Designing a minibinder for a mixed surface of strands and loops

The target is a filamentous haemagglutinin FhaB/tRNA nuclease CdiA-like TPS domain-containing protein from Dulcicalothrix desertica. Its site mixes oily and aromatic side chains with exposed backbone, posing a chemical problem: how can an 85-residue binder cover the former while satisfying the hydrogen-bonding groups of the latter? All structures and binding outcomes here are computed, not measured.

Target sequence: MIINGVLSDKIEGGAQSGNNLFHSFSEFNINTGRGVYFTNPTDVTNIFTRVTGANLSNINGILGVEGNANLFLMNPNGIIFGYGWRRNYNDNNWKR

Starting binder: MKFVKIKKNKSLEEVKEKVIELVEEEDPDLVDEIEEVFKKMIEENGLYEADDAYVFYDEDDDEKELAFSFQFKDFSLLMLWKFKK

The two are predicted to dock like this:
């Protein structure tokens, strides 16, 4: 699936409670040149995702939400970001 | 896109102040939302300090997006927020 010109996967489903949607993954990583987008029902305003496995998350591709919900991603083992997670990202560089 | 790295220098209050400084002229309505999010992190979740913090601001034709990446003592947290133009 192509979203914003990037080959991407959609994450659907999850456990809804009120305005919150919950996901749990043993691993969560995004490869360079790829994207992952969460989706949500209209009445969901927050998406909470917890990584339960033993590995950190490598976010080297685009991470987003297709709907209007906010995304919270938590990993007790850490999250690291590569240049591909945002277009034109250049670590420690602030362009004005 | 704008990017700010804020190291284990200090409190989430200091992170909040820096983020507000970067966005207040571009979208004053975001200031109130940023204050509320930081208030919840501090008051409701007890998150007073971070070892590292990064803030990304990006904008295109239809939406604005803030992303916060925090490294806390026991876990990492990423938040993505979208705002409409």
């Amino acid at each position: 699936m192509i979203i914003n010109g990037v080959l991407s996967d959609k994450i659907e489903g999850g456990a809804q409670s009120g305005n919150n949607l919950f996901h749990s993954f043993s691993e969560f990583n995004i490869n360079t040149g790829r994207g992952v987008y969460f989706t949500n029902p209209t009445d969901v305003t927050n998406i909470f995702t917890r990584v339960t496995g033993a590995n950190l998350s490598n976010i080297n591709g685009i991470l987003g939400v297709e709907g209007n919900a906010n995304l919270f991603l938590m990993n007790p083992n850490g999250i690291i970001f590569g240049y591909g997670w945002r277009r034109n990202y250049n670590d420690n560089n602030w362009k004005r | 896109m704008k990017f700010v790295k804020i190291k284990k220098n200090k409190s989430l209050e200091e992170v909040k102040e820096k983020v507000i400084e970067l966005v207040e002229e571009e979208d004053p309505d975001l200031v109130d939302e940023i204050e509320e999010v930081f208030k919840k992190m501090i008051e409701e979740n007890g998150l007073y300090e971070a070892d590292d913090a990064y803030v990304f601001y990006d904008e295109d034709d239809d939406e604005k997006e803030l992303a916060f990446s925090f490294q806390f003592k026991d876990f990492s947290l990423l938040m993505l927020w979208k705002f409409k133009k």

At the start, the binder's third strand pairs with the target's backbone, S76 with target N75, L78 with target L73, and L80 with target L71. Mutations always refer to the binder, and each variant is compared with the working design, the best so far.

Is the interaction likely to be reinforced by L22->T and M79->K?

Prediction: No, likely badly undermined, with no reliable pose. L22, in the first helix, has no steady target contact, while M79, in the third strand, rests on target F72. Lysine may be a poor substitute because it brings charge to a hydrophobic contact. The starting sequence remains the working design.

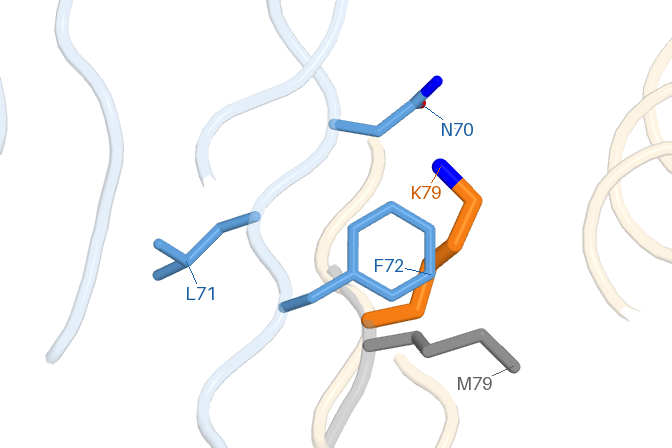
M79->K near target N70, L71 and F72, with the old side chain gray, the new one orange and target residues blue. Each close-up shows one of several predicted models, with close polar atoms joined by dashes; some don't hold up in repeat predictions, and the text doesn't count them.

Is binding impaired by M79->Y and K82->M?

Prediction: Yes, severely, and neither is kept. K82, late in the third strand, lies against target V65 and hydrogen-bonds to the backbone of target V65 and G67. Methionine lacks its amino group, and tyrosine may crowd target F72. The model cannot place this variant confidently, and either mutation could be responsible.

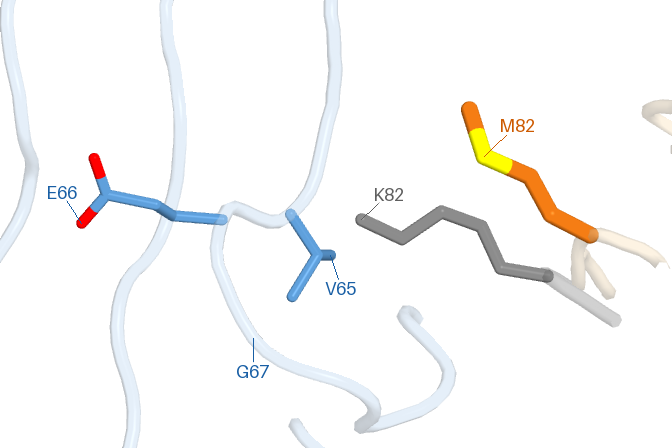
K82->M near target V65, E66 and G67, with the variant overlaid on the earlier design's pose.

Are E65->D and K82->Y positive, negative or null for affinity?

Prediction: Strongly negative, most likely, so both are dropped. E65, in the second strand, forms a salt bridge with target R86, which the shorter aspartate may struggle to reach. Tyrosine probably cannot reproduce lysine's bonds to the target backbone. No dependable pose emerges to check either idea.

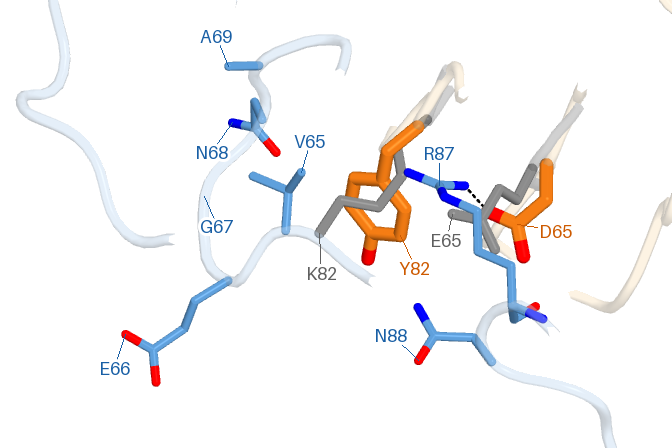
K82->Y and E65->D near target V65 to A69, R87 and N88.

Do K5->R, F75->V and K84->T strengthen, weaken or preserve binding?

Prediction: They weaken it greatly, by this estimate, and are discarded. Loop residue K5 has no steady contact. In the third strand, F75 only grazes target N75 and P76, and K84 grazes target N68. Such light contacts do not explain why the pose becomes uncertain.

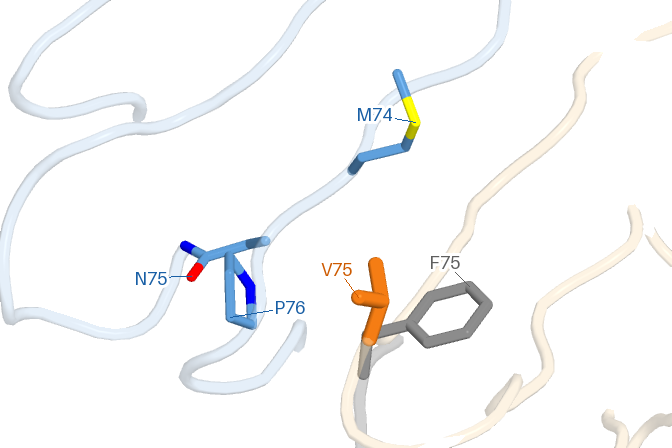
F75->V near target M74, N75 and P76.

What effect do L78->F and K82->P have on binding?

Prediction: Very unfavourable, with no credible pose, so neither stays. L78, midway along the third strand, nestles among target L73, F81 and W85, where phenylalanine may fit poorly. Proline removes lysine's amino group and the backbone NH, and tends to disrupt strands.

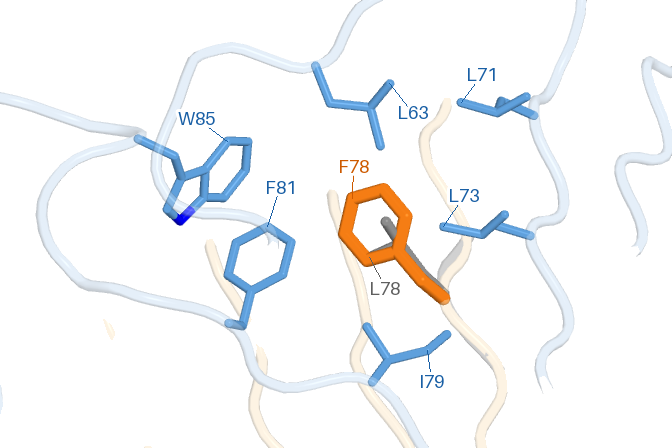
L78->F among target L63, L71, L73, I79, F81 and W85.

Is the interaction likely to be reinforced by K40->I and M79->V?

Prediction: Yes, likely reinforced, and both enter the working design. K40, in the second helix, has no steady contact, whereas isoleucine reaches target F72. Valine, well suited to strands, retains methionine's contact with that ring. Binder W81 now meets it too, and K82 gains a backbone hydrogen bond with target N70. Fuller hydrophobic cover of the ring may explain the gain, though neither mutation can be credited alone.

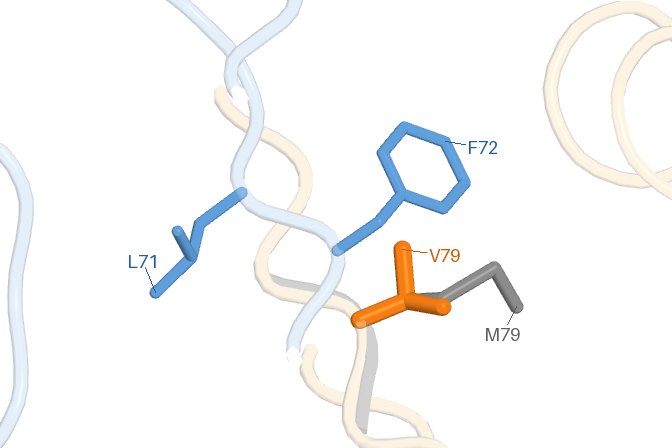
M79->V beside target L71 and F72.

Is binding impaired by D74->E and K82->R?

Prediction: Yes, heavily, and both are set aside. Loop position 74 just brushes target P76 with either acid. Arginine keeps lysine's charge but loses its hydrogen bonds to target V65, G67 and N70, only skimming target Y37, G64, V65 and N68. Binder V37 gains contact with target F72 as W81 loses it. Charge alone seems insufficient at position 82.

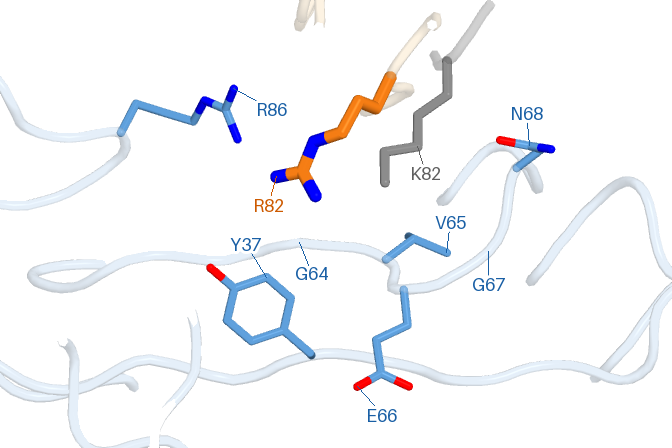
K82->R near target Y37, G64 to N68, and R86.

Are L78->E and K84->R positive, negative or null for affinity?

Prediction: Strongly negative, most likely, and neither is retained. K84 has no steady contact, but L78 now sits against target L63, L73, F81 and W85. Burying a carboxylate in that oily cluster would be costly, which could explain the lack of a convincing pose.

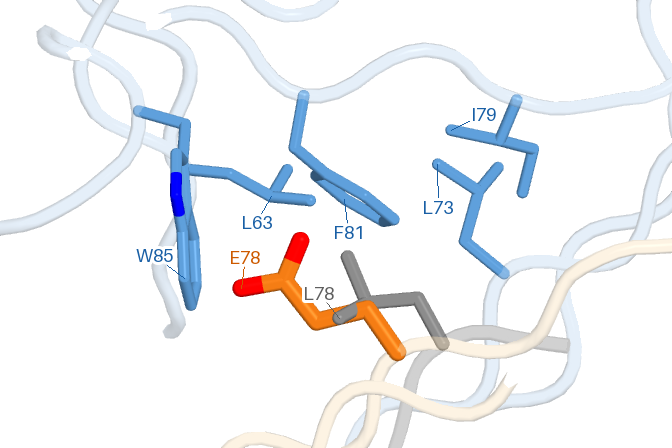
L78->E among target L63, L73, I79, F81 and W85.

Do I40->K, F56->H and L77->V strengthen, weaken or preserve binding?

Prediction: They weaken it sharply, by this estimate, leaving no trustworthy pose, and are not adopted. I40 touches target F72, first-strand F56 touches target W85, and third-strand L77 spans target F72 and M74. Each replacement is more polar or shorter, so the combined loss of hydrophobic cover is a plausible cause.

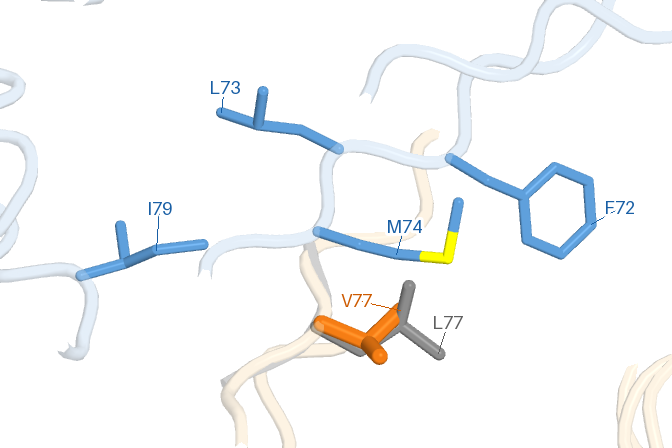
L77->V near target F72, L73, M74 and I79.

What effect do D60->Y, V79->W and L80->V have on binding?

Prediction: Very unfavourable, so the working design stands. Loop residue D60 hardly meets target R87. In the third strand, L80 lies against target L63, G64, L71 and W85, where valine could leave a gap, while tryptophan at 79 could crowd target F72. Without a reliable pose, both remain inferences.

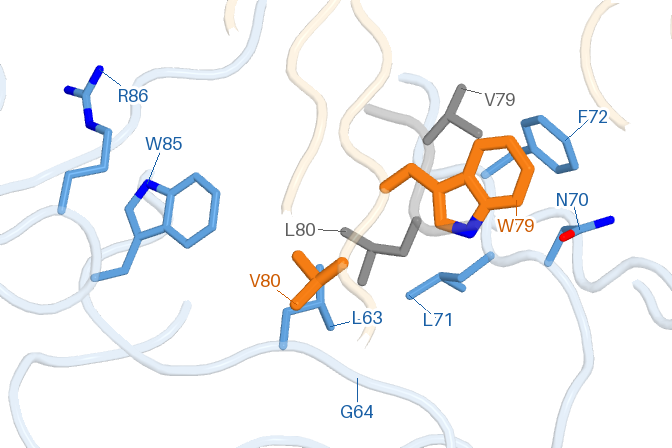
L80->V and V79->W near target L63, G64, N70 to F72, W85 and R86.

Is the interaction likely to be reinforced by F3->R, S76->D and W81->F?

Prediction: No, likely left about as is, and none is carried forward. At loop position 3, arginine keeps phenylalanine's contact with target W94 and adds a salt bridge to target D91. Aspartate preserves serine's hydrogen bonds with target N75 and I79. At third-strand position 81, phenylalanine keeps target N70 but loses target F72, which binder V37 picks up. K82 loses its packing on target V65 and its bond to target G67. Gains and losses may cancel.

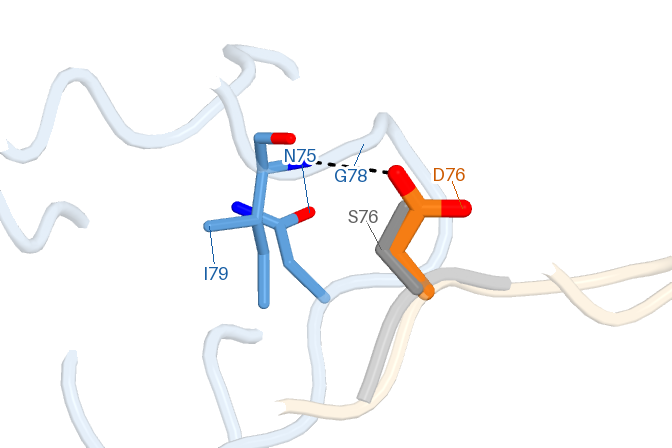
S76->D beside target N75, G78 and I79.

Is binding impaired by F75->S and L78->N?

Prediction: Yes, severely, and both are dropped. F75 now rests on target M74 and P76, and L78 fills the hydrophobic cluster around target L73. Small polar replacements would probably cover both patches poorly, and the model finds no secure placement.

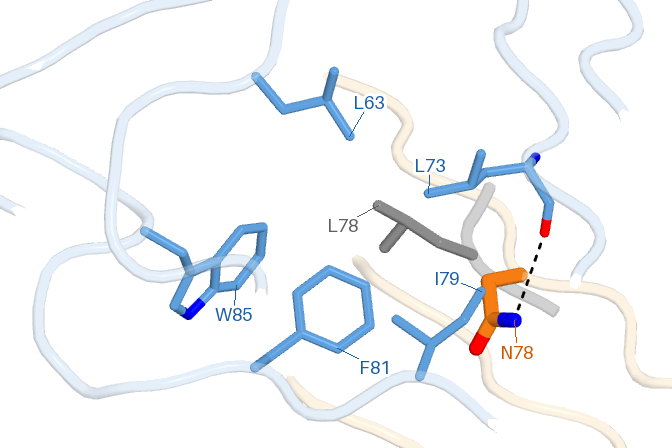
L78->N among target L63, L73, I79, F81 and W85.

Are F3->L and L78->S positive, negative or null for affinity?

Prediction: Strongly negative, most likely, with the pose unresolved, so neither stays. Leucine replaces the ring touching target W94, and serine could leave a cavity beside target F81 and W85. Since an earlier variant tolerates losing F3, position 78 is the likelier cause.

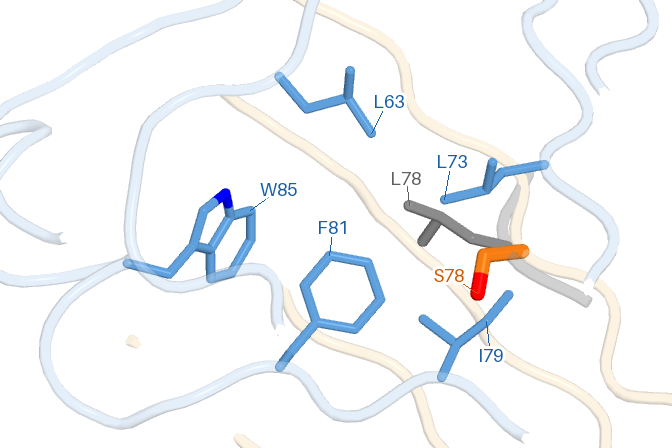
L78->S among target L63, L73, I79, F81 and W85.

Do L80->S and K84->Y strengthen, weaken or preserve binding?

Prediction: They weaken it greatly, by this estimate, and are discarded. K84 has no steady contact to lose. Serine could still pair with the backbone of target L71, but lacks leucine's reach toward target L63 and W85, perhaps explaining why no firm pose is found.

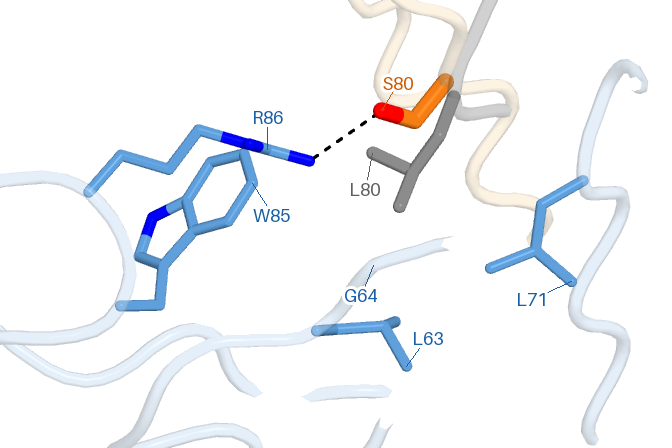
L80->S near target L63, G64, L71, W85 and R86.

What effect do I40->V and V79->Y have on binding?

Prediction: Very unfavourable, with no dependable pose, and neither is kept. Both original residues lie against target F72. Valine shortens one contact and tyrosine adds bulk to the other. Every variant with an aromatic residue at 79 fares poorly, suggesting limited room, although each carries other mutations.

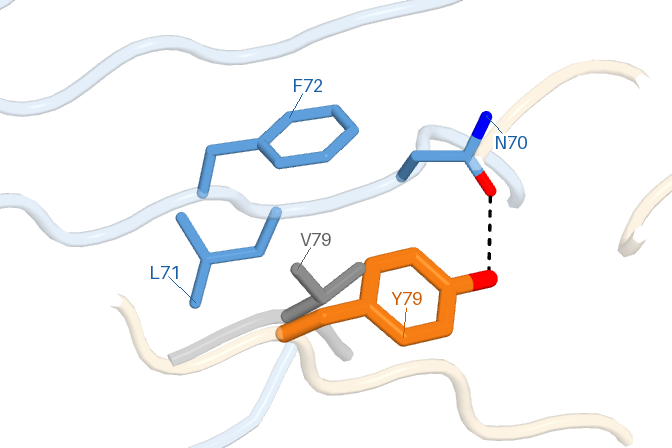
V79->Y near target N70, L71 and F72.

Is the interaction likely to be reinforced by Q71->K and W81->M?

Prediction: Yes, likely reinforced, and both join the working design. Second-strand position 71 makes no steady contact before or after. Methionine gives up tryptophan's packing on target N70 and F72, only brushing the former. Binder V37 now reaches target F72, and binder L22 and V55 reach target W94. However, S76 loses its bond to target I79, and K82 loses its bond to target N70 and its packing on target V65. Removing a bulky ring may let the binder settle differently, but the contacts offer no clear explanation.

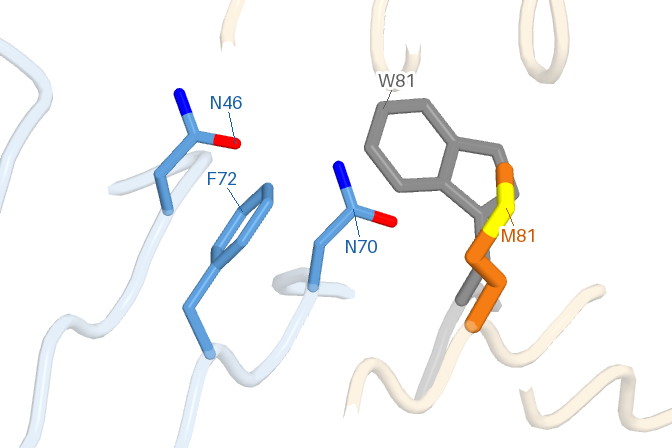
W81->M near target N46, N70 and F72.

Is binding impaired by S76->D and K84->P?

Prediction: No, it is roughly preserved, and the working design is unchanged. Aspartate keeps serine's contacts with target N75, G78 and I79 and restores a hydrogen bond to the last one's backbone. Proline loses the contact K84 now makes with target N68. Binder M1 gains target N88, while binder L22, V55 and Y57 lose target W94, possibly offsetting the gains.

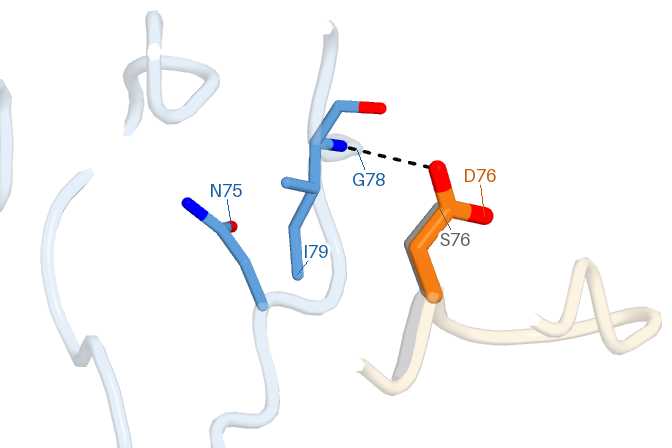
S76->D beside target N75, G78 and I79.

Are F56->E, E63->N and S69->I positive, negative or null for affinity?

Prediction: Positive, most likely, and all are kept. F56 by now only grazes target W85 and W94, and glutamate still grazes the former. Second-strand position 63 has no steady contact either way. On that same strand, isoleucine replaces serine against target F81, and its larger hydrophobic surface may suit the ring better, though no variant isolates it. Binder V55 loses contact with target W94.

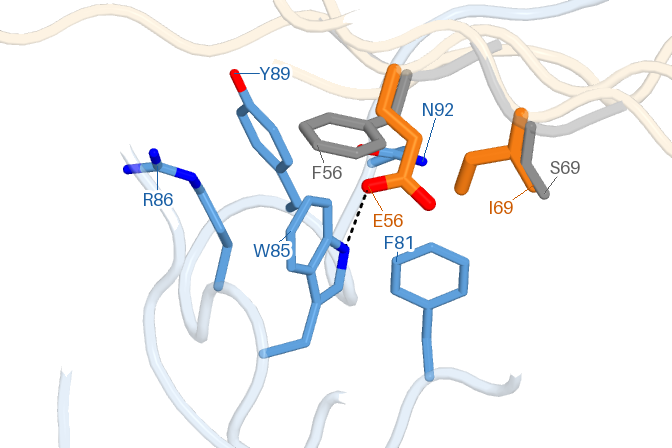
F56->E and S69->I near target F81, W85, R86, Y89 and N92.

This last variant is the best overall, predicted to bind far better than the start, with a confidently modelled interface. It carries K40->I, F56->E, E63->N, S69->I, Q71->K, M79->V and W81->M.

Final binder: MKFVKIKKNKSLEEVKEKVIELVEEEDPDLVDEIEEVFKIMIEENGLYEADDAYVEYDEDDDNKELAFIFKFKDFSLLVLMKFKK

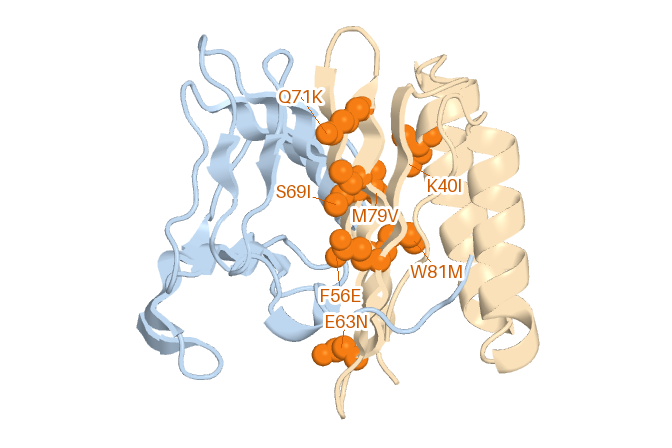
The final complex, with the target pale blue, the binder pale orange and side chains that differ from the start as orange spheres.

What does this target want from a binder? The predictions favor a strand that pairs with target L71, L73 and N75 and carries hydrophobic side chains on both faces. On one side they favor leucine at binder 78 and 80, with A67 against target W85 and I69 against target F81. On the other they favor aliphatic residues around target F72, supplied by binder V37, I40, L77 and V79, with binder F75 covering target M74 and P76.

At the edges, the favored design keeps binder K82 bonding to the backbone of target V65, E66 and G67, and binder E65 paired with target R86. Binder positions 3, 56, 76 and 81 appear more forgiving. Although the mutations always come in combinations, the predictions argue against polar or aromatic residues at 78, charged or aromatic residues at 79, smaller side chains at 80, and replacing lysine at 82, even with arginine.